# Changes to a minibinder against an antibiotic biosynthesis monooxygenase

The target was an antibiotic biosynthesis monooxygenase from the Terrabacteria group.

Target sequence: MGYVLAVEWTAKAGQGDRIAEIQREFAPLARQEPGCRKFFVSRSGDDPDVFFLYEEYDDEAAFDAHLETPHFDRLIRGAALDLLAGSQKAIYEPLD

Starting binder sequence: SIYSEKDLKKLFEELLKEFEKEAKEKGLERALKSILKNIPASFRVFKRKVDEVAEESAGKKKLSFEETGKIAFEKYVDLLDNAF

In silico complex, binder last:
Amino acid sequence: MGYVLAVEWTAKAGQGDRIAEIQREFAPLARQEPGCRKFFVSRSGDDPDVFFLYEEYDDEAAFDAHLETPHFDRLIRGAALDLLAGSQKAIYEPLD
Amino acid sequence: SIYSEKDLKKLFEELLKEFEKEAKEKGLERALKSILKNIPASFRVFKRKVDEVAEESAGKKKLSFEETGKIAFEKYVDLLDNAF
């Protein structure tokens, strides 16, 4: 069926450039994962510290595998989380 | 930070131990797994959250070290639950 996440990240004030840098490295690595269908990161035009992530995986197990990758551990757990002020996520099922 | 590394580590370990007991019931197993996957990184984020909570409460509501740490830990868990 598919497993979709819509995620908003808010960086700590003035940390948006660093988050953008991390995501520029991370996003291509995520897209290479066998179970990842789509991984898009966009920076808000209204607030340079705000980002929107659209992610789609084959299923929830593929999403769990994404969380276990070395690049997730290095770039997200090891770097990005320390730079975030907040986050919101919503889970969706693709209609196709 | 006004808190020692040793005190922060002890408090973090105590809070993590309590969280291990409640995570499944609260539907926070992914957040717990993420903390356990990389303890050093989680502790670094926790330390920064403690400083932030202490700064936010300065001159207002007096919080103990334990209360500050609990709020910081809960904010970190909420971040994990909503970031991915």

All structures and outcomes here were computed, and none reflects a measured affinity.

## Helix 3 and the C-terminus

The first step, E52D, shortened binder Glu52, which formed a salt bridge from helix 3 to target Lys12. Predicted binding was essentially unchanged, and the starting design was retained. Asp52 only grazed Lys12, while binder Val45 reached target Leu81 and binder Lys49 hydrogen-bonded to the backbone of target Leu84. The salt bridge appeared dispensable.

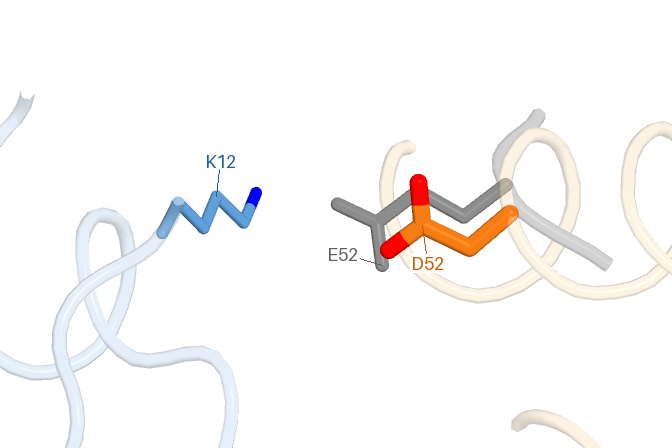
E52D beside target Lys12, with the old side chain in gray, the new one in orange and target residues in blue. In every panel, a dashed line is a polar contact in that particular model; only those that persist from model to model count as bonds in the text.

N82W replaced binder Asn82 in helix 4, which lay against target Ser87 and Gln88 and hydrogen-bonded to Ser87 through its backbone. The variant scored far below the starting design and could not be placed reliably on the target. The bulky indole probably did not fit so close to the target strand.

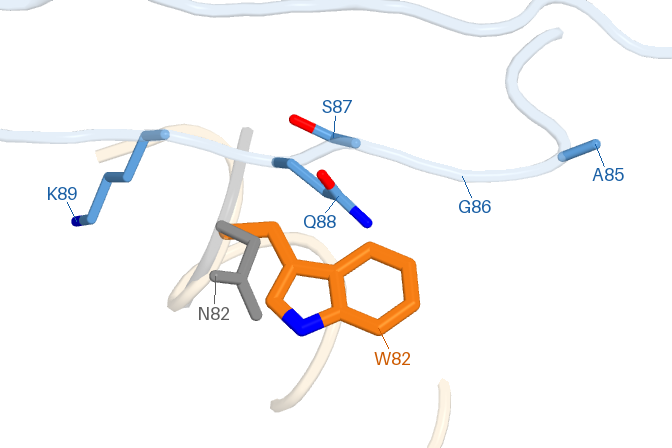
N82W with target residues Ala85 to Lys89.

F84Y added a hydroxyl to the binder's C-terminal Phe84, which nestled among target Leu67, Phe72, Ile76 and Leu81 and made a backbone hydrogen bond to Lys89. The change was computed to be unfavorable. Tyr84 kept those contacts, while binder Ser34 gained packing against target Arg77 and binder Asn82 lost its packing against Ser87. A polar hydroxyl may have been costly to bury in this hydrophobic pocket.

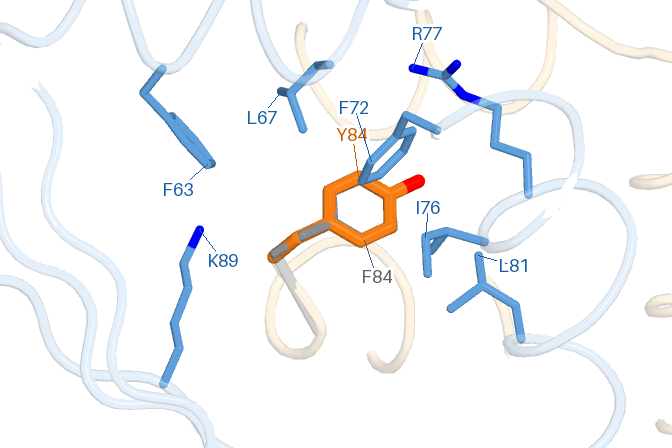
F84Y among target Phe63, Leu67, Phe72, Ile76, Arg77, Leu81 and Lys89.

## Helices 2 and 1

R30K changed binder Arg30 in helix 2, which rested on target Glu60 and Phe63 and formed salt bridges with Glu60 and Asp64. The variant ranked level with the starting design and was not adopted. Lys30 kept the salt bridges without the packing, and binder Asn38 gained contact with target Asp73. Positive charge therefore seemed to matter more than arginine's particular shape.

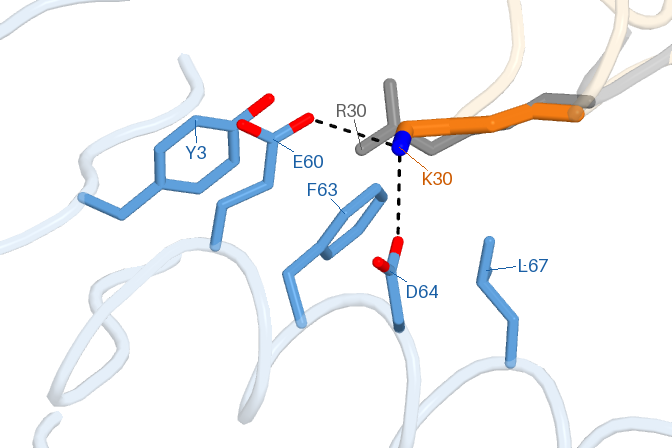
R30K with target Tyr3, Glu60, Phe63, Asp64 and Leu67.

E13K reversed the charge of binder Glu13, a helix 1 residue with no persistent target contact. Predicted binding was stronger, and this variant became the best design so far. Lys13 also stayed clear of the target. Binder Asn38 met target Asp73, but it had done so with R30K to no benefit, so the contacts did not explain the gain. Long-range attraction to the acidic target was one possibility.

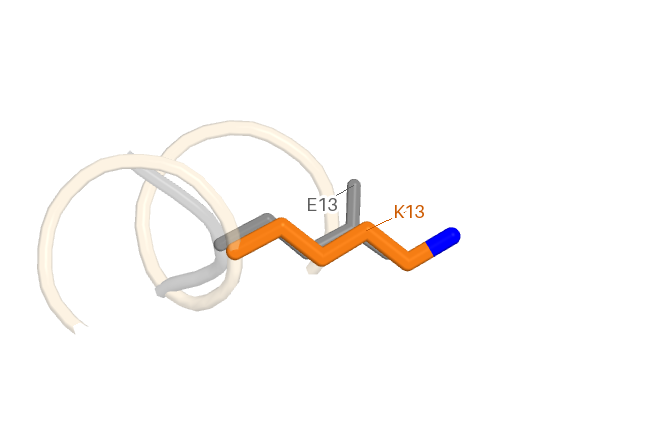
E13K, with no target residue near enough to be drawn.

## Helix 3 and the binder's termini

On the design now carrying Lys13, E52Y put an aromatic ring in place of the binder glutamate paired with target Lys12. It ranked far worse, and no dependable binding pose emerged. Because aspartate had given up the salt bridge harmlessly, the likelier cause was tyrosine's bulk or the complete loss of negative charge.

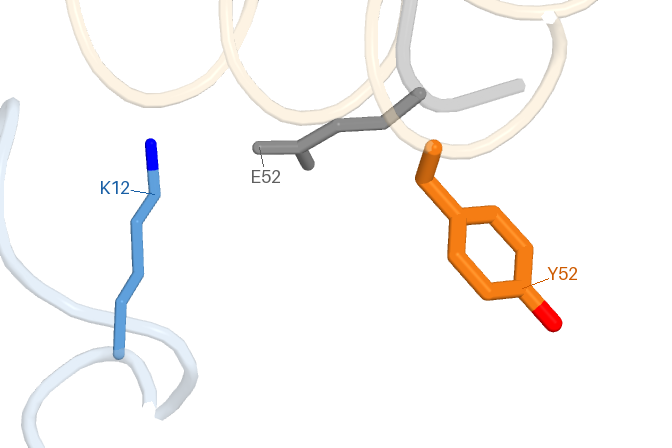
E52Y near target Lys12, with the variant superimposed on the earlier design's pose.

A83V enlarged binder Ala83 in helix 4, whose backbone hydrogen-bonded to target Trp9 and Ser87. Predicted binding was much weaker. Val83 pressed against Trp9, Leu81 and Ser87 but lost the hydrogen bond to Trp9. Binder Leu79 also lost its bond to Ser87, and binder Phe84 exchanged contact with target Leu81 for Phe63. The branched side chain apparently nudged the binder's tail out of position, at a cost the added packing could not repay.

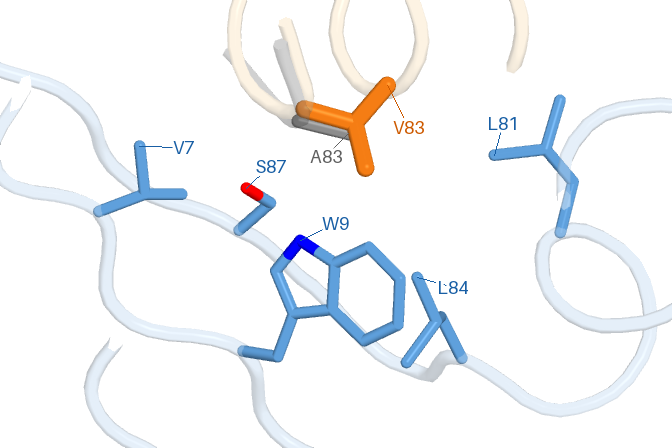
A83V with target Val7, Trp9, Leu81, Leu84 and Ser87.

F84E substituted an acid for the binder ring that occupied the pocket of target Leu67, Phe72, Ile76 and Leu81. This scored far below the best design so far. Glu84 formed a salt bridge with target Arg77 and still touched Leu67 and Phe72, but lost Ile76, Leu81 and the hydrogen bond to Lys89. Binder Asn38, Arg44 and Val45 also lost contacts with target Arg77, Gly78 and Asp82, respectively. As with tyrosine, the pocket seemed to disfavor polarity, and an ion pair was a poor substitute for filling it.

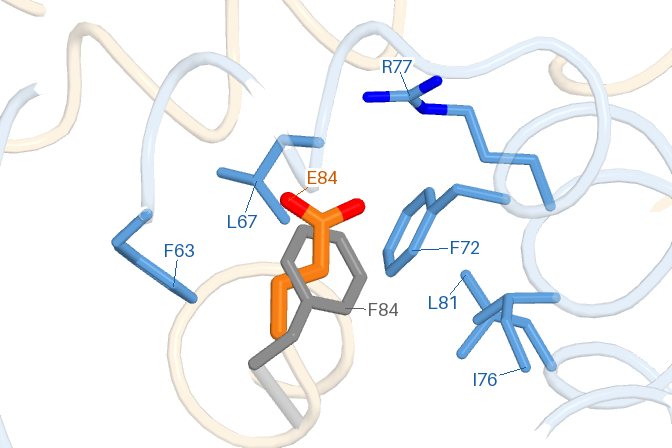
F84E among target Phe63, Leu67, Phe72, Ile76, Arg77 and Leu81.

S1D placed a negative charge at the binder's N-terminus, where Ser1 had no lasting contact with the target. The change was expected to hurt considerably. Asp1 made no stable contact either, and binder Arg30 gained packing against target Leu67, which did not account for the drop. Repulsion from the acidic target would fit with the E13K result, but remained conjecture.

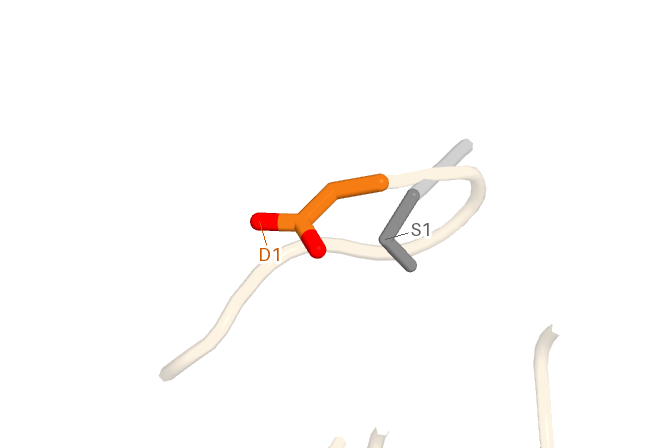
S1D, with no target residue in drawing range.

## Helices 2 and 4

K37Q neutralized binder Lys37 in helix 2, which paired with target Glu68 and leaned on Arg77. The variant ranked worse. Gln37 hydrogen-bonded to Arg77 and still lay against it, but the salt bridge was gone. Binder Ser34 and Asn38 lost their own contacts with Arg77, while binder Lys33 gained packing against Glu68. The new hydrogen bond probably could not replace the charge pairing and the neighboring contacts.

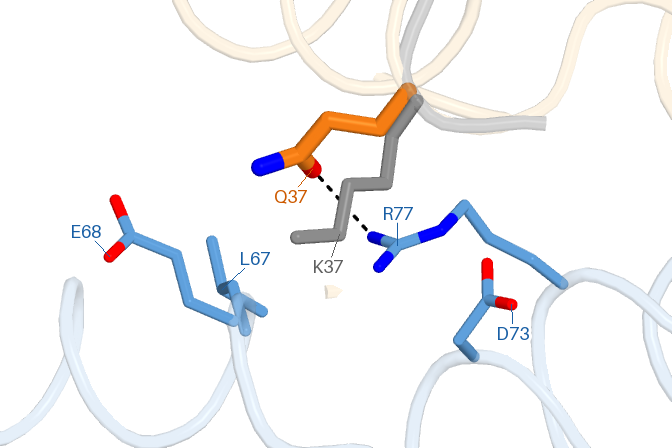
K37Q with target Leu67, Glu68, Asp73 and Arg77.

A83K introduced a long, charged side chain at the binder alanine whose backbone engaged target Trp9 and Ser87. It was computed to be strongly unfavorable, leaving the binder's placement uncertain. Together with the valine result, this suggested that the largely nonpolar site had little room beyond a methyl group.

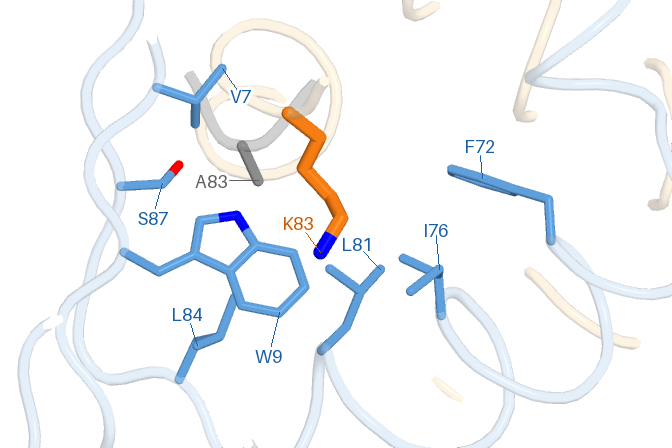
A83K among target Val7, Trp9, Phe72, Ile76, Leu81, Leu84 and Ser87.

R30H exchanged the binder arginine that bridged target Glu60 and Asp64 for histidine. Predicted binding was far weaker. His30 lost the salt bridges and only brushed target Lys89. Unlike lysine, histidine is short and mostly neutral, so it presumably lacked the reach and charge this acidic patch required.

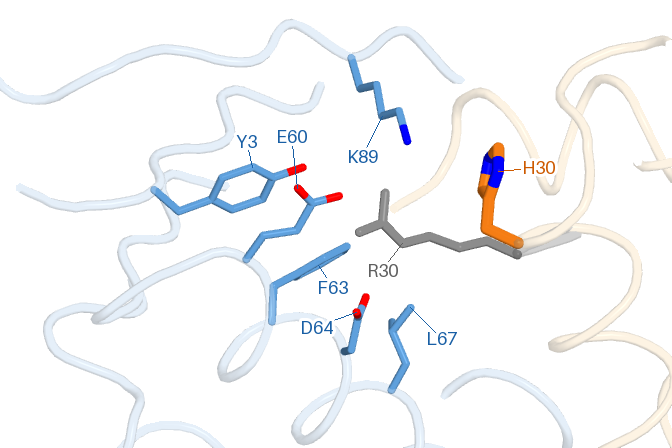
R30H with target Tyr3, Glu60, Phe63, Asp64, Leu67 and Lys89.

## Helices 3 and 4

V45I added a carbon to binder Val45 in helix 3, which sat against target Asp82. The variant scored above the best design so far and replaced it, carrying Lys13 and Ile45 forward. Ile45 kept the Asp82 contact and extended to target Leu81. The longer side chain plausibly covered that leucine better, although valine had also reached it in the first step without an overall gain.

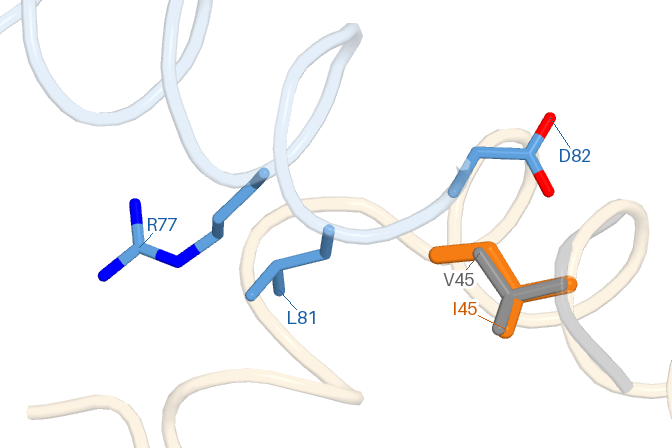
V45I with target Arg77, Leu81 and Asp82.

K75R swapped one basic residue for another at binder Lys75, a helix 4 position with no sustained target contact. It ranked far worse. Arg75 likewise stayed off the target and the charge was unchanged, so neither contacts nor net charge explained the result.

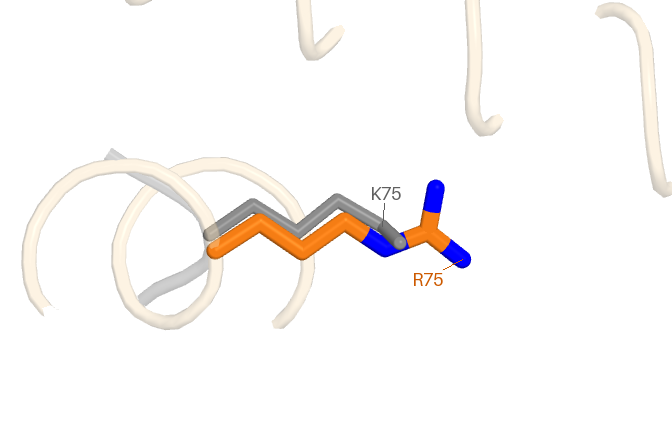
K75R, with no target residue close enough to show.

L79S truncated binder Leu79 in helix 4, which covered target Leu84 and Gly86 and made a backbone hydrogen bond to Ser87. The change was expected to hurt severely, and the complex could no longer be modelled with confidence. Small, polar serine probably removed the hydrophobic support that held this segment against the target strand.

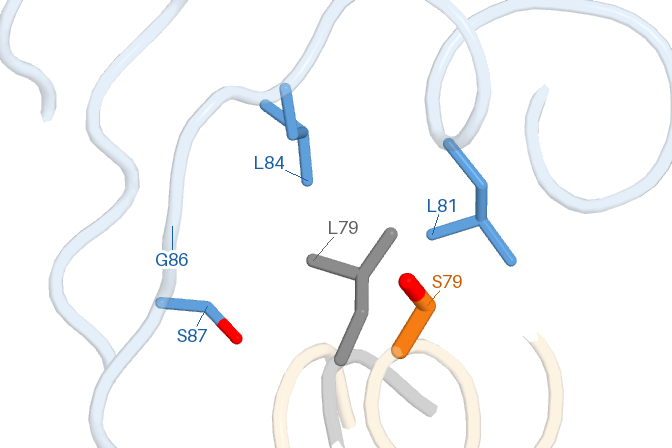
L79S with target Leu81, Leu84, Gly86 and Ser87.

E52D was then tested on the design carrying Lys13 and Ile45, where binder Glu52 still paired with target Lys12. It again scored about the same, and glutamate was retained. Asp52 had no stable target contact, reinforcing the inference that this salt bridge contributed little.

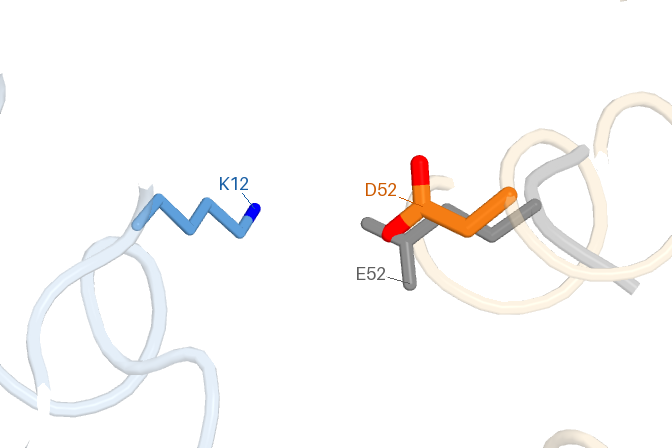
E52D near target Lys12.

## The interface as a whole

The best design overall combined E13K and V45I. It ranked far better than the starting design, and its interface was predicted with confidence.

Final binder sequence: SIYSEKDLKKLFKELLKEFEKEAKEKGLERALKSILKNIPASFRIFKRKVDEVAEESAGKKKLSFEETGKIAFEKYVDLLDNAF

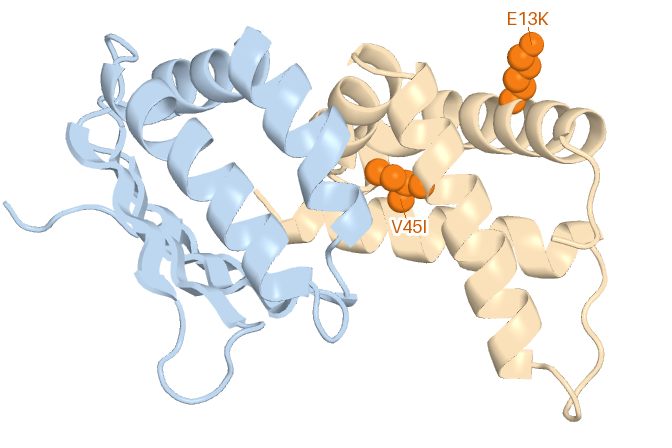
The whole final complex, with the target in pale blue, the binder in pale orange and the side chains changed by E13K and V45I as orange spheres.

The predictions favored a closely fitted binder C-terminus, with backbone hydrogen bonds to target Trp9, Ser87 and Lys89. This segment did best with a hydrophobic leucine at 79, a compact asparagine at 82, a small alanine at 83 and a nonpolar phenylalanine at 84, filling the pocket of target Leu67, Phe72, Ile76 and Leu81.

On helix 2, the predictions favored long, positive side chains: arginine or lysine at binder position 30 for target Glu60 and Asp64, and lysine at 37 for Glu68. On helix 3, isoleucine at 45 suited target Leu81, while either acid served at 52. Away from the interface, Lys13, Ser1 and Lys75 were preferred over the alternatives tried, for uncertain reasons. The changes to avoid, by these predictions, were added bulk at binder positions 52, 82 or 83, polar groups at 79 or 84, and loss of positive charge at 30 or 37.